Scientist: The target is a BRO-N domain-containing protein from Haematospirillum, possibly just one domain of it. The site consists mostly of strands and loops.

Target: MMYRAKTKHADLKGVFFRDRLLRYLEDSGVRIFESLSYSKQWWFLAQDVCRLLEIRNSRATLARLDEDDKDTLTVGTPGSTRALTIMSEDGVRRLVRTGRTSGARWARRRMKD

Starting minibinder: MEEEIKIYKERLEKLKKEAKEIVKNADDQSDEEVYSKLSRIKNEVKELFEEFYKRKDFSPAGYGLSEEFARLYLQLQIALLIYSGGDPIYFN

A model of the two together, with the target as the first chain:
Amino acid sequence: MMYRAKTKHADLKGVFFRDRLLRYLEDSGVRIFESLSYSKQWWFLAQDVCRLLEIRNSRATLARLDEDDKDTLTVGTPGSTRALTIMSEDGVRRLVRTGRTSGARWARRRMKD
Amino acid sequence: MEEEIKIYKERLEKLKKEAKEIVKNADDQSDEEVYSKLSRIKNEVKELFEEFYKRKDFSPAGYGLSEEFARLYLQLQIALLIYSGGDPIYFN
């Protein structure tokens, strides 16, 4: 693996989720970001979530999320600008609940509703 | 009070400006150098937020500043992912 995922993000490696869905996401390699807001929320890299849930038309799927459940962050590099979309925890749960893929059905088993 | 909010906002803006300068000059440095500098700023943003949080300012201005902290902190984490040498990011 040339994947050097989170060794340089060591402050996130000690985070443990009691919620089964969130643990499944982390164990599956979904990249996770901490919010410093008073509510202390977790945000998830949308491409990783869509890959895990086996969503093929990710652009259309993400477009249907409420604006409060997503954020698109732009990072400029020489010669190109890259945009990354992150999803709120609520956005992930809605996507898991409404998804019709096998990946979404499998993830729903972790919600225990 | 609101004077304290202005002071914390000015300190946060200084950190934001420093981060922007690092990214602007990224071509003159290795990804590892950029990562190290941005990681320091990320830690400083978190420490500043913790200091601010202890003031227990739950006014509308306090909540607004909390959201400014959250946004910069997320932006720094995304930038660190880019400069970490991890998986390519192709999603726009």

Colleague: All the structures and binding effects we discuss are computed, not measured. Each variant is compared with the parent, the best design so far.

Scientist: Binder F91, in the tail loop, grazes target A83. What does F91->D do?

Colleague: Predicted binding is far weaker, and no reliable pose emerges. So light a contact doesn't explain that, though the tail may need a hydrophobic group here.

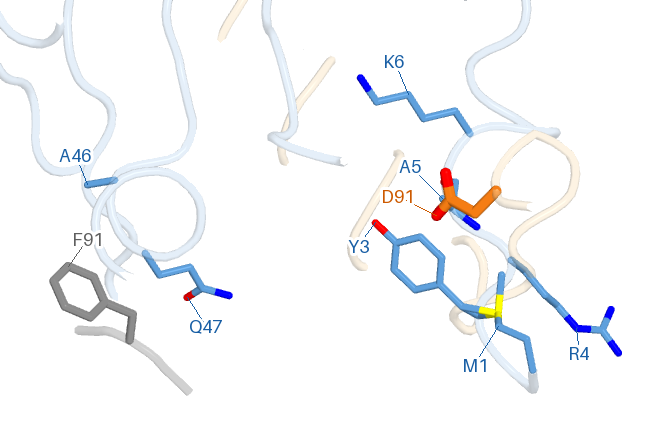
F91->D overlaid on the parent's pose near target Y3 and Q47, with the old side chain gray, the new one orange and target residues blue. Here and below, any dashes link polar atoms that lie close in one sampled model; the description keeps to bonds found in a majority of the models.

Scientist: What about L81->I with D87->S? L81, in helix 3, rests against target R31, while loop residue D87 brushes target Y3 and R31.

Colleague: That variant ranks far lower, with no dependable placement. Isoleucine's branching near the backbone may fit poorly, but either mutation could be responsible.

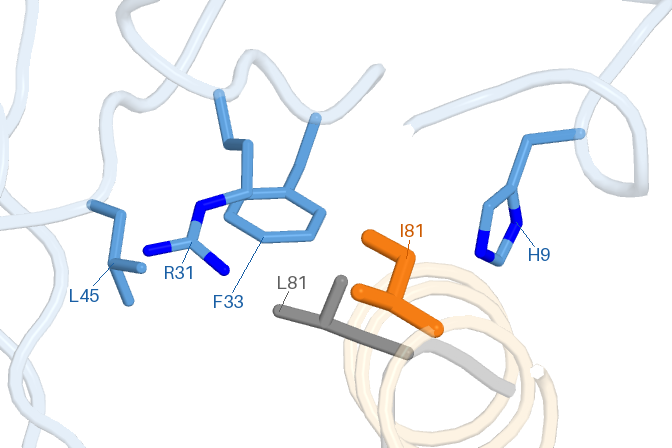
L81->I overlaid on the parent's pose near target R31, F33 and L45.

Scientist: And Y73->R with S84->W, both in helix 3? Y73 lies against target E34 and L36; S84 has no lasting contact.

Colleague: Predicted binding is much weaker, and the pose is uncertain. Losing the ring or adding tryptophan's bulk could each disturb the fit.

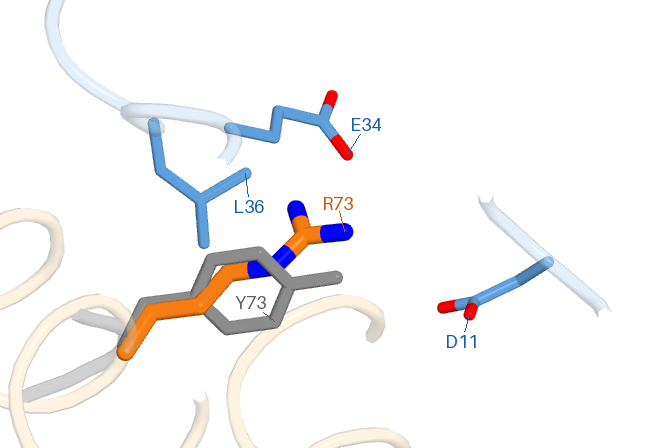
Y73->R overlaid on the parent's pose near target E34 and L36.

Scientist: L74, in helix 3, nestles against target F33, W43 and I86. How does L74->A fare?

Colleague: It ranks far lower. Alanine only skims target L73 and I86, the pose shifts, and binder S66 loses its hydrogen bond to target Y38's backbone. A methyl group probably leaves this hydrophobic patch underfilled.

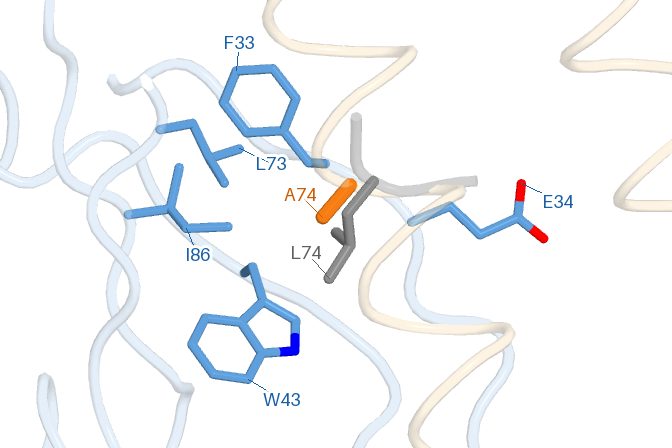
L74->A beside target F33, W43, L73 and I86.

Scientist: Take Y35->K with D87->A. Y35, in helix 2, has no regular target contact, and D87 brushes target Y3 and R31.

Colleague: The rank is about unchanged, so the parent stays. K35 makes no lasting contact either. A87 gains a backbone hydrogen bond to target R31, while binder S66 loses its bond. Neither original side chain seems essential.

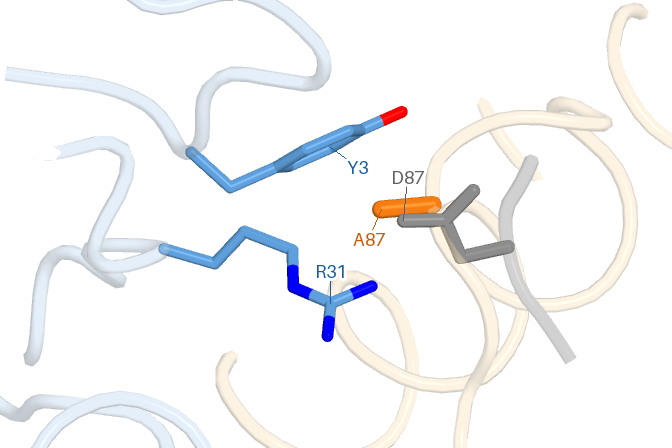
D87->A beside target Y3 and R31.

Scientist: How about Y73->F with I89->V? Y73 covers target E34 and L36, and I89, in the tail, grazes target R31 and Q47.

Colleague: Predicted binding is far weaker, without a trustworthy pose. The mutations remove just a hydroxyl and a methyl group, and the pairing hides which matters.

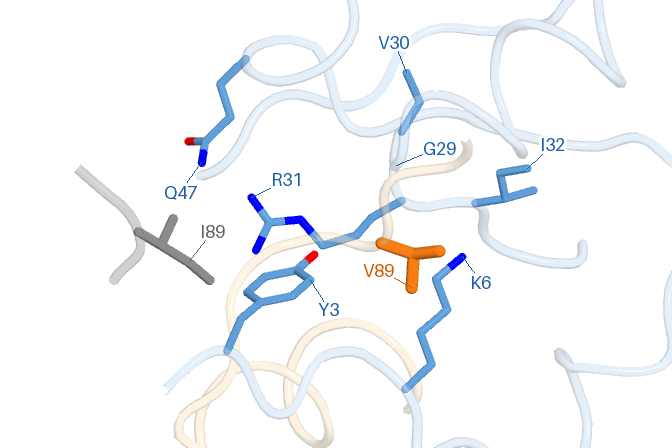
I89->V overlaid on the parent's pose near target R31, I32 and Q47.

Scientist: A70, in helix 3, sits against target S37. What comes of A70->N?

Colleague: Predicted binding is stronger, and this becomes the parent. N70 hydrogen-bonds to target S35 and the L36 backbone, and packs against S35 and S37. Its amide probably satisfies polar loop groups that alanine cannot. As the pose shifts, binder Y83 meets target V75, while binder K46 leaves target L36 and binder S66 loses its hydrogen bond.

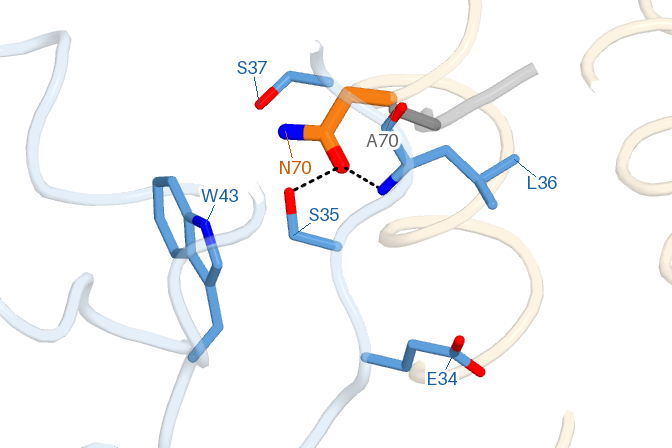
A70->N beside target S35, L36 and S37.

Scientist: Tail residue Y90 has no consistent target contact. And Y90->F?

Colleague: It ranks level with the parent and isn't kept. The pose moves, but F90 finds no steady partner either, so the hydroxyl seems dispensable here.

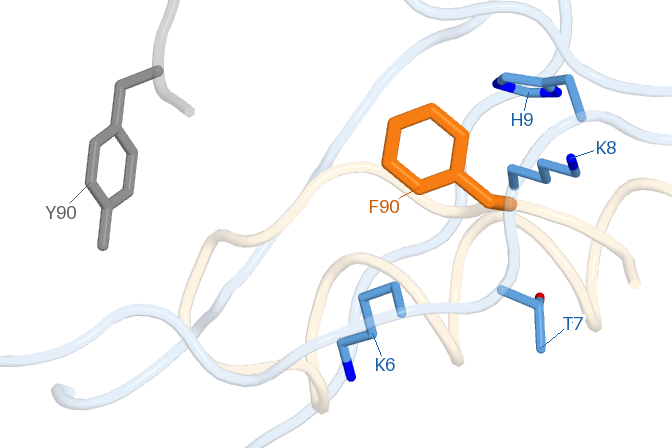
Y90->F near target K6, T7, K8 and H9, with the parent overlaid on the new pose.

Scientist: In this parent, L74 touches target W43 and I86, and L81 touches target L45 and L84. What about L74->Y with L81->A?

Colleague: The variant ranks far lower and binds in a different predicted pose. Y74 meets target F33, L73 and I86 and hydrogen-bonds to S35, while A81 loses contact. Crowding at 74 or a gap at 81 could be the cause.

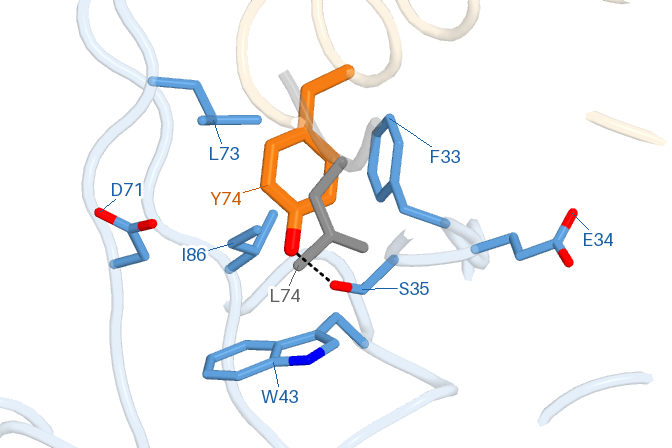
L74->Y beside target F33, S35, L73 and I86.

Scientist: And Y35->H with L81->Y? Y35 has no steady partner, while L81 leans on target L45 and L84.

Colleague: Predicted binding is weaker. H35 stays unengaged, and Y81 lies against target H9 and R31 instead. The shifted pose adds contacts, including binder I78 on target F33, but breaks binder D31's salt bridge to target R82. Since position 35 tolerated lysine, the bulky Y81 is the likelier cause.

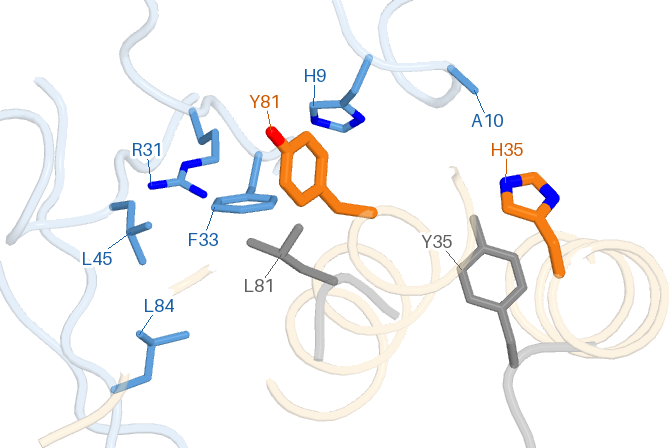
L81->Y and Y35->H, with target H9, R31, L45 and L84 drawn.

Scientist: S66, in helix 3, rests on target Y38. What does S66->A do?

Colleague: The rank holds about steady, and the parent stays. Alanine touches the same ring, suggesting the hydroxyl adds little. The pose shifts, trading contacts such as binder D31's salt bridge for others, including binder R71's hydrogen bond to target T72's backbone.

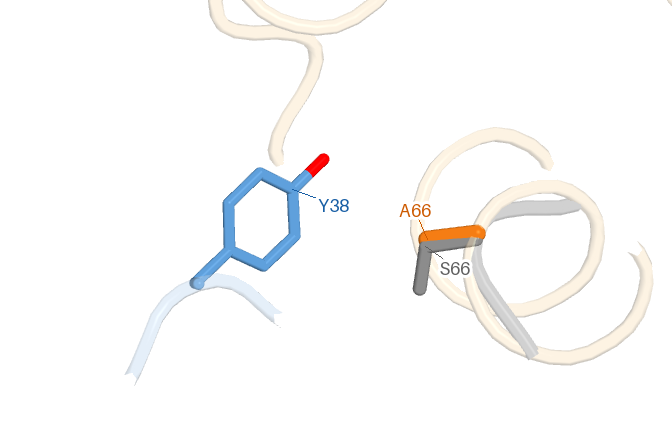
S66->A beside target Y38, with the parent overlaid on the new pose.

Scientist: Y73 now hydrogen-bonds to target E34 as well as packing against E34 and L36. What about Y73->K?

Colleague: Predicted binding is far weaker, with no credible pose. Lysine could pair with glutamate, but charge apparently cannot replace tyrosine's ring and hydroxyl. The earlier arginine and phenylalanine variants fit that reading, though each carried another mutation.

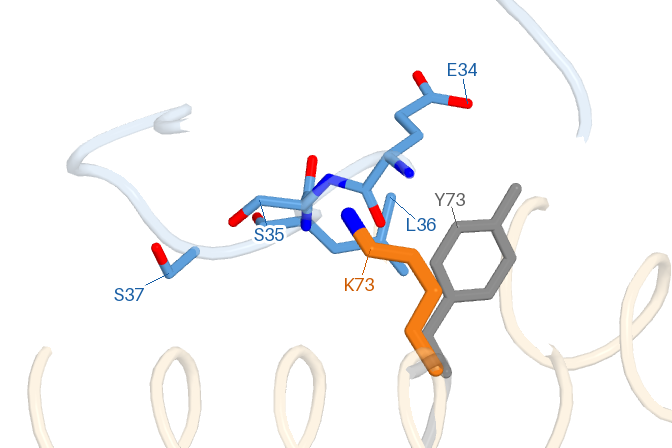
Y73->K overlaid on the parent's pose near target E34 and L36.

Scientist: K46, in helix 2, forms a salt bridge with target E34. And K46->A?

Colleague: It ranks lower. Alanine merely brushes target L36, and the pose shifts, bringing binder Q75 against target L73. That evidently doesn't make up for the lost charge pair.

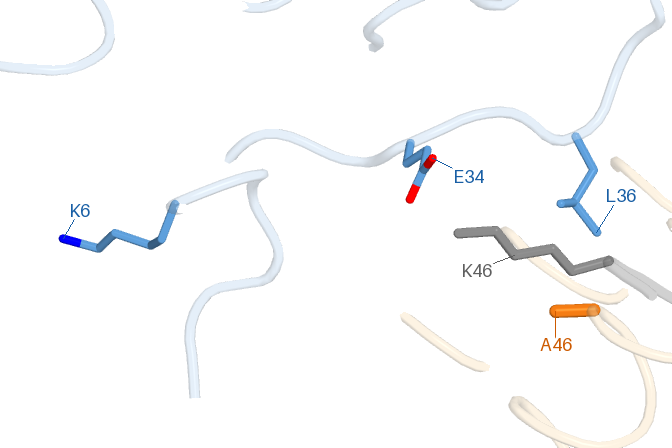
K46->A near target E34 and L36.

Scientist: I89 only grazes target R31 and Q47. How does I89->N fare?

Colleague: Predicted binding is much weaker. The binder adopts another pose, with N89 making no lasting contact. The old contacts don't explain this; isoleucine may help shape the tail, which would also fit the valine variant.

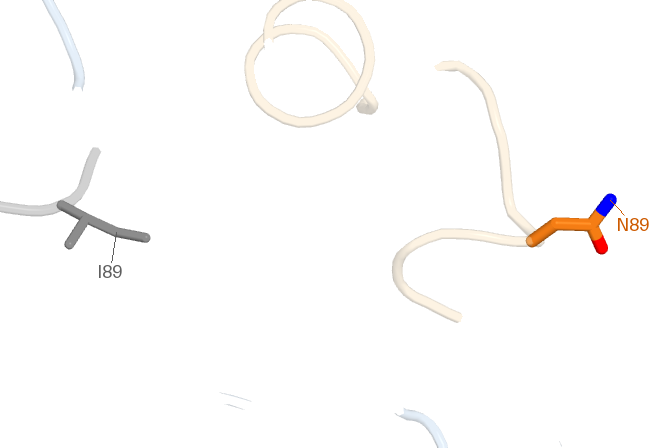
I89->N with the parent overlaid on the new pose and no target residue close enough to draw.

Scientist: What about D27->N with F58->H? D27, in helix 1, skims target T77, and loop residue F58 lies against target Y38.

Colleague: The rank is much the same, so neither is kept. N27 still skims T77. In a shifted pose, H58 only brushes target Y38 and binder F49 leaves it, suggesting that close packing there is optional.

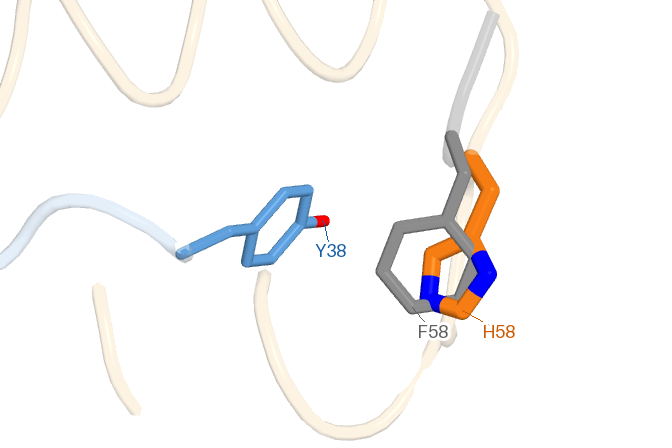
F58->H beside target Y38.

Scientist: And S66->I with P88->D? S66 rests on target Y38, and P88, in the tail, has no steady contact.

Colleague: This ranks higher and becomes the parent. I66 has no lasting contact, while D88 makes a backbone hydrogen bond to target Q47. The pose shifts, and binder V23, I78 and A79 gain packing on target G76, F33 and V75 respectively. Binder D31's salt bridge goes, as do the contacts of binder F49 and D57 with target Y38. Removing proline may free the tail to settle, but neither mutation is tested alone.

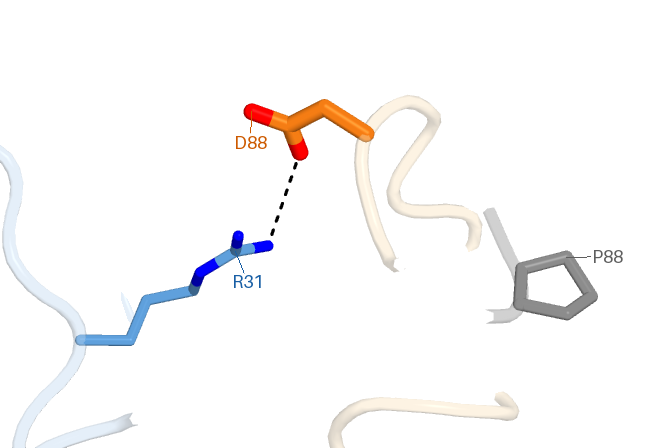
P88->D near target R31, with the parent overlaid on the new pose.

Scientist: Which design is best overall?

Colleague: That last one, carrying A70->N, S66->I and P88->D. It ranks far above the start, with a confidently predicted interface.

Final design: MEEEIKIYKERLEKLKKEAKEIVKNADDQSDEEVYSKLSRIKNEVKELFEEFYKRKDFSPAGYGLIEEFNRLYLQLQIALLIYSGGDDIYFN

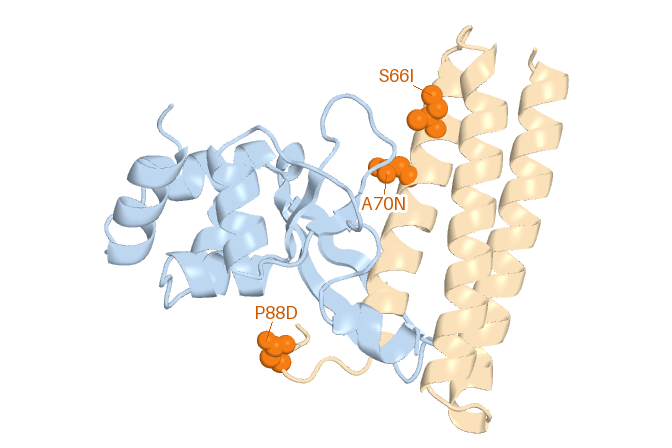
The final complex, with the target pale blue, the binder pale orange and side chains that differ from the start as orange spheres.

Scientist: So what does this target want from a binder?

Colleague: The predictions favor a helix 3 that combines hydrophobic packing with well-placed polar groups. Binder L74, I78 and I82 cover target F33, L73, V75, L84 and I86, though only L74 is tested. Along target E34 to L36, they favor an amide at binder position 70, tyrosine at 73 and a positive charge at 46. Leucine looks safest at 81, though the evidence comes from paired mutations.

In the tail, they favor hydrophobic I89 and F91, which end up against target L84, and possibly a backbone free to hydrogen-bond with target Q47. Binder positions 27, 35, 58, 66, 87 and 90 appear more forgiving. The changes to avoid are shrinking L74, replacing Y73, removing K46's charge, and putting polar residues at 89 or 91.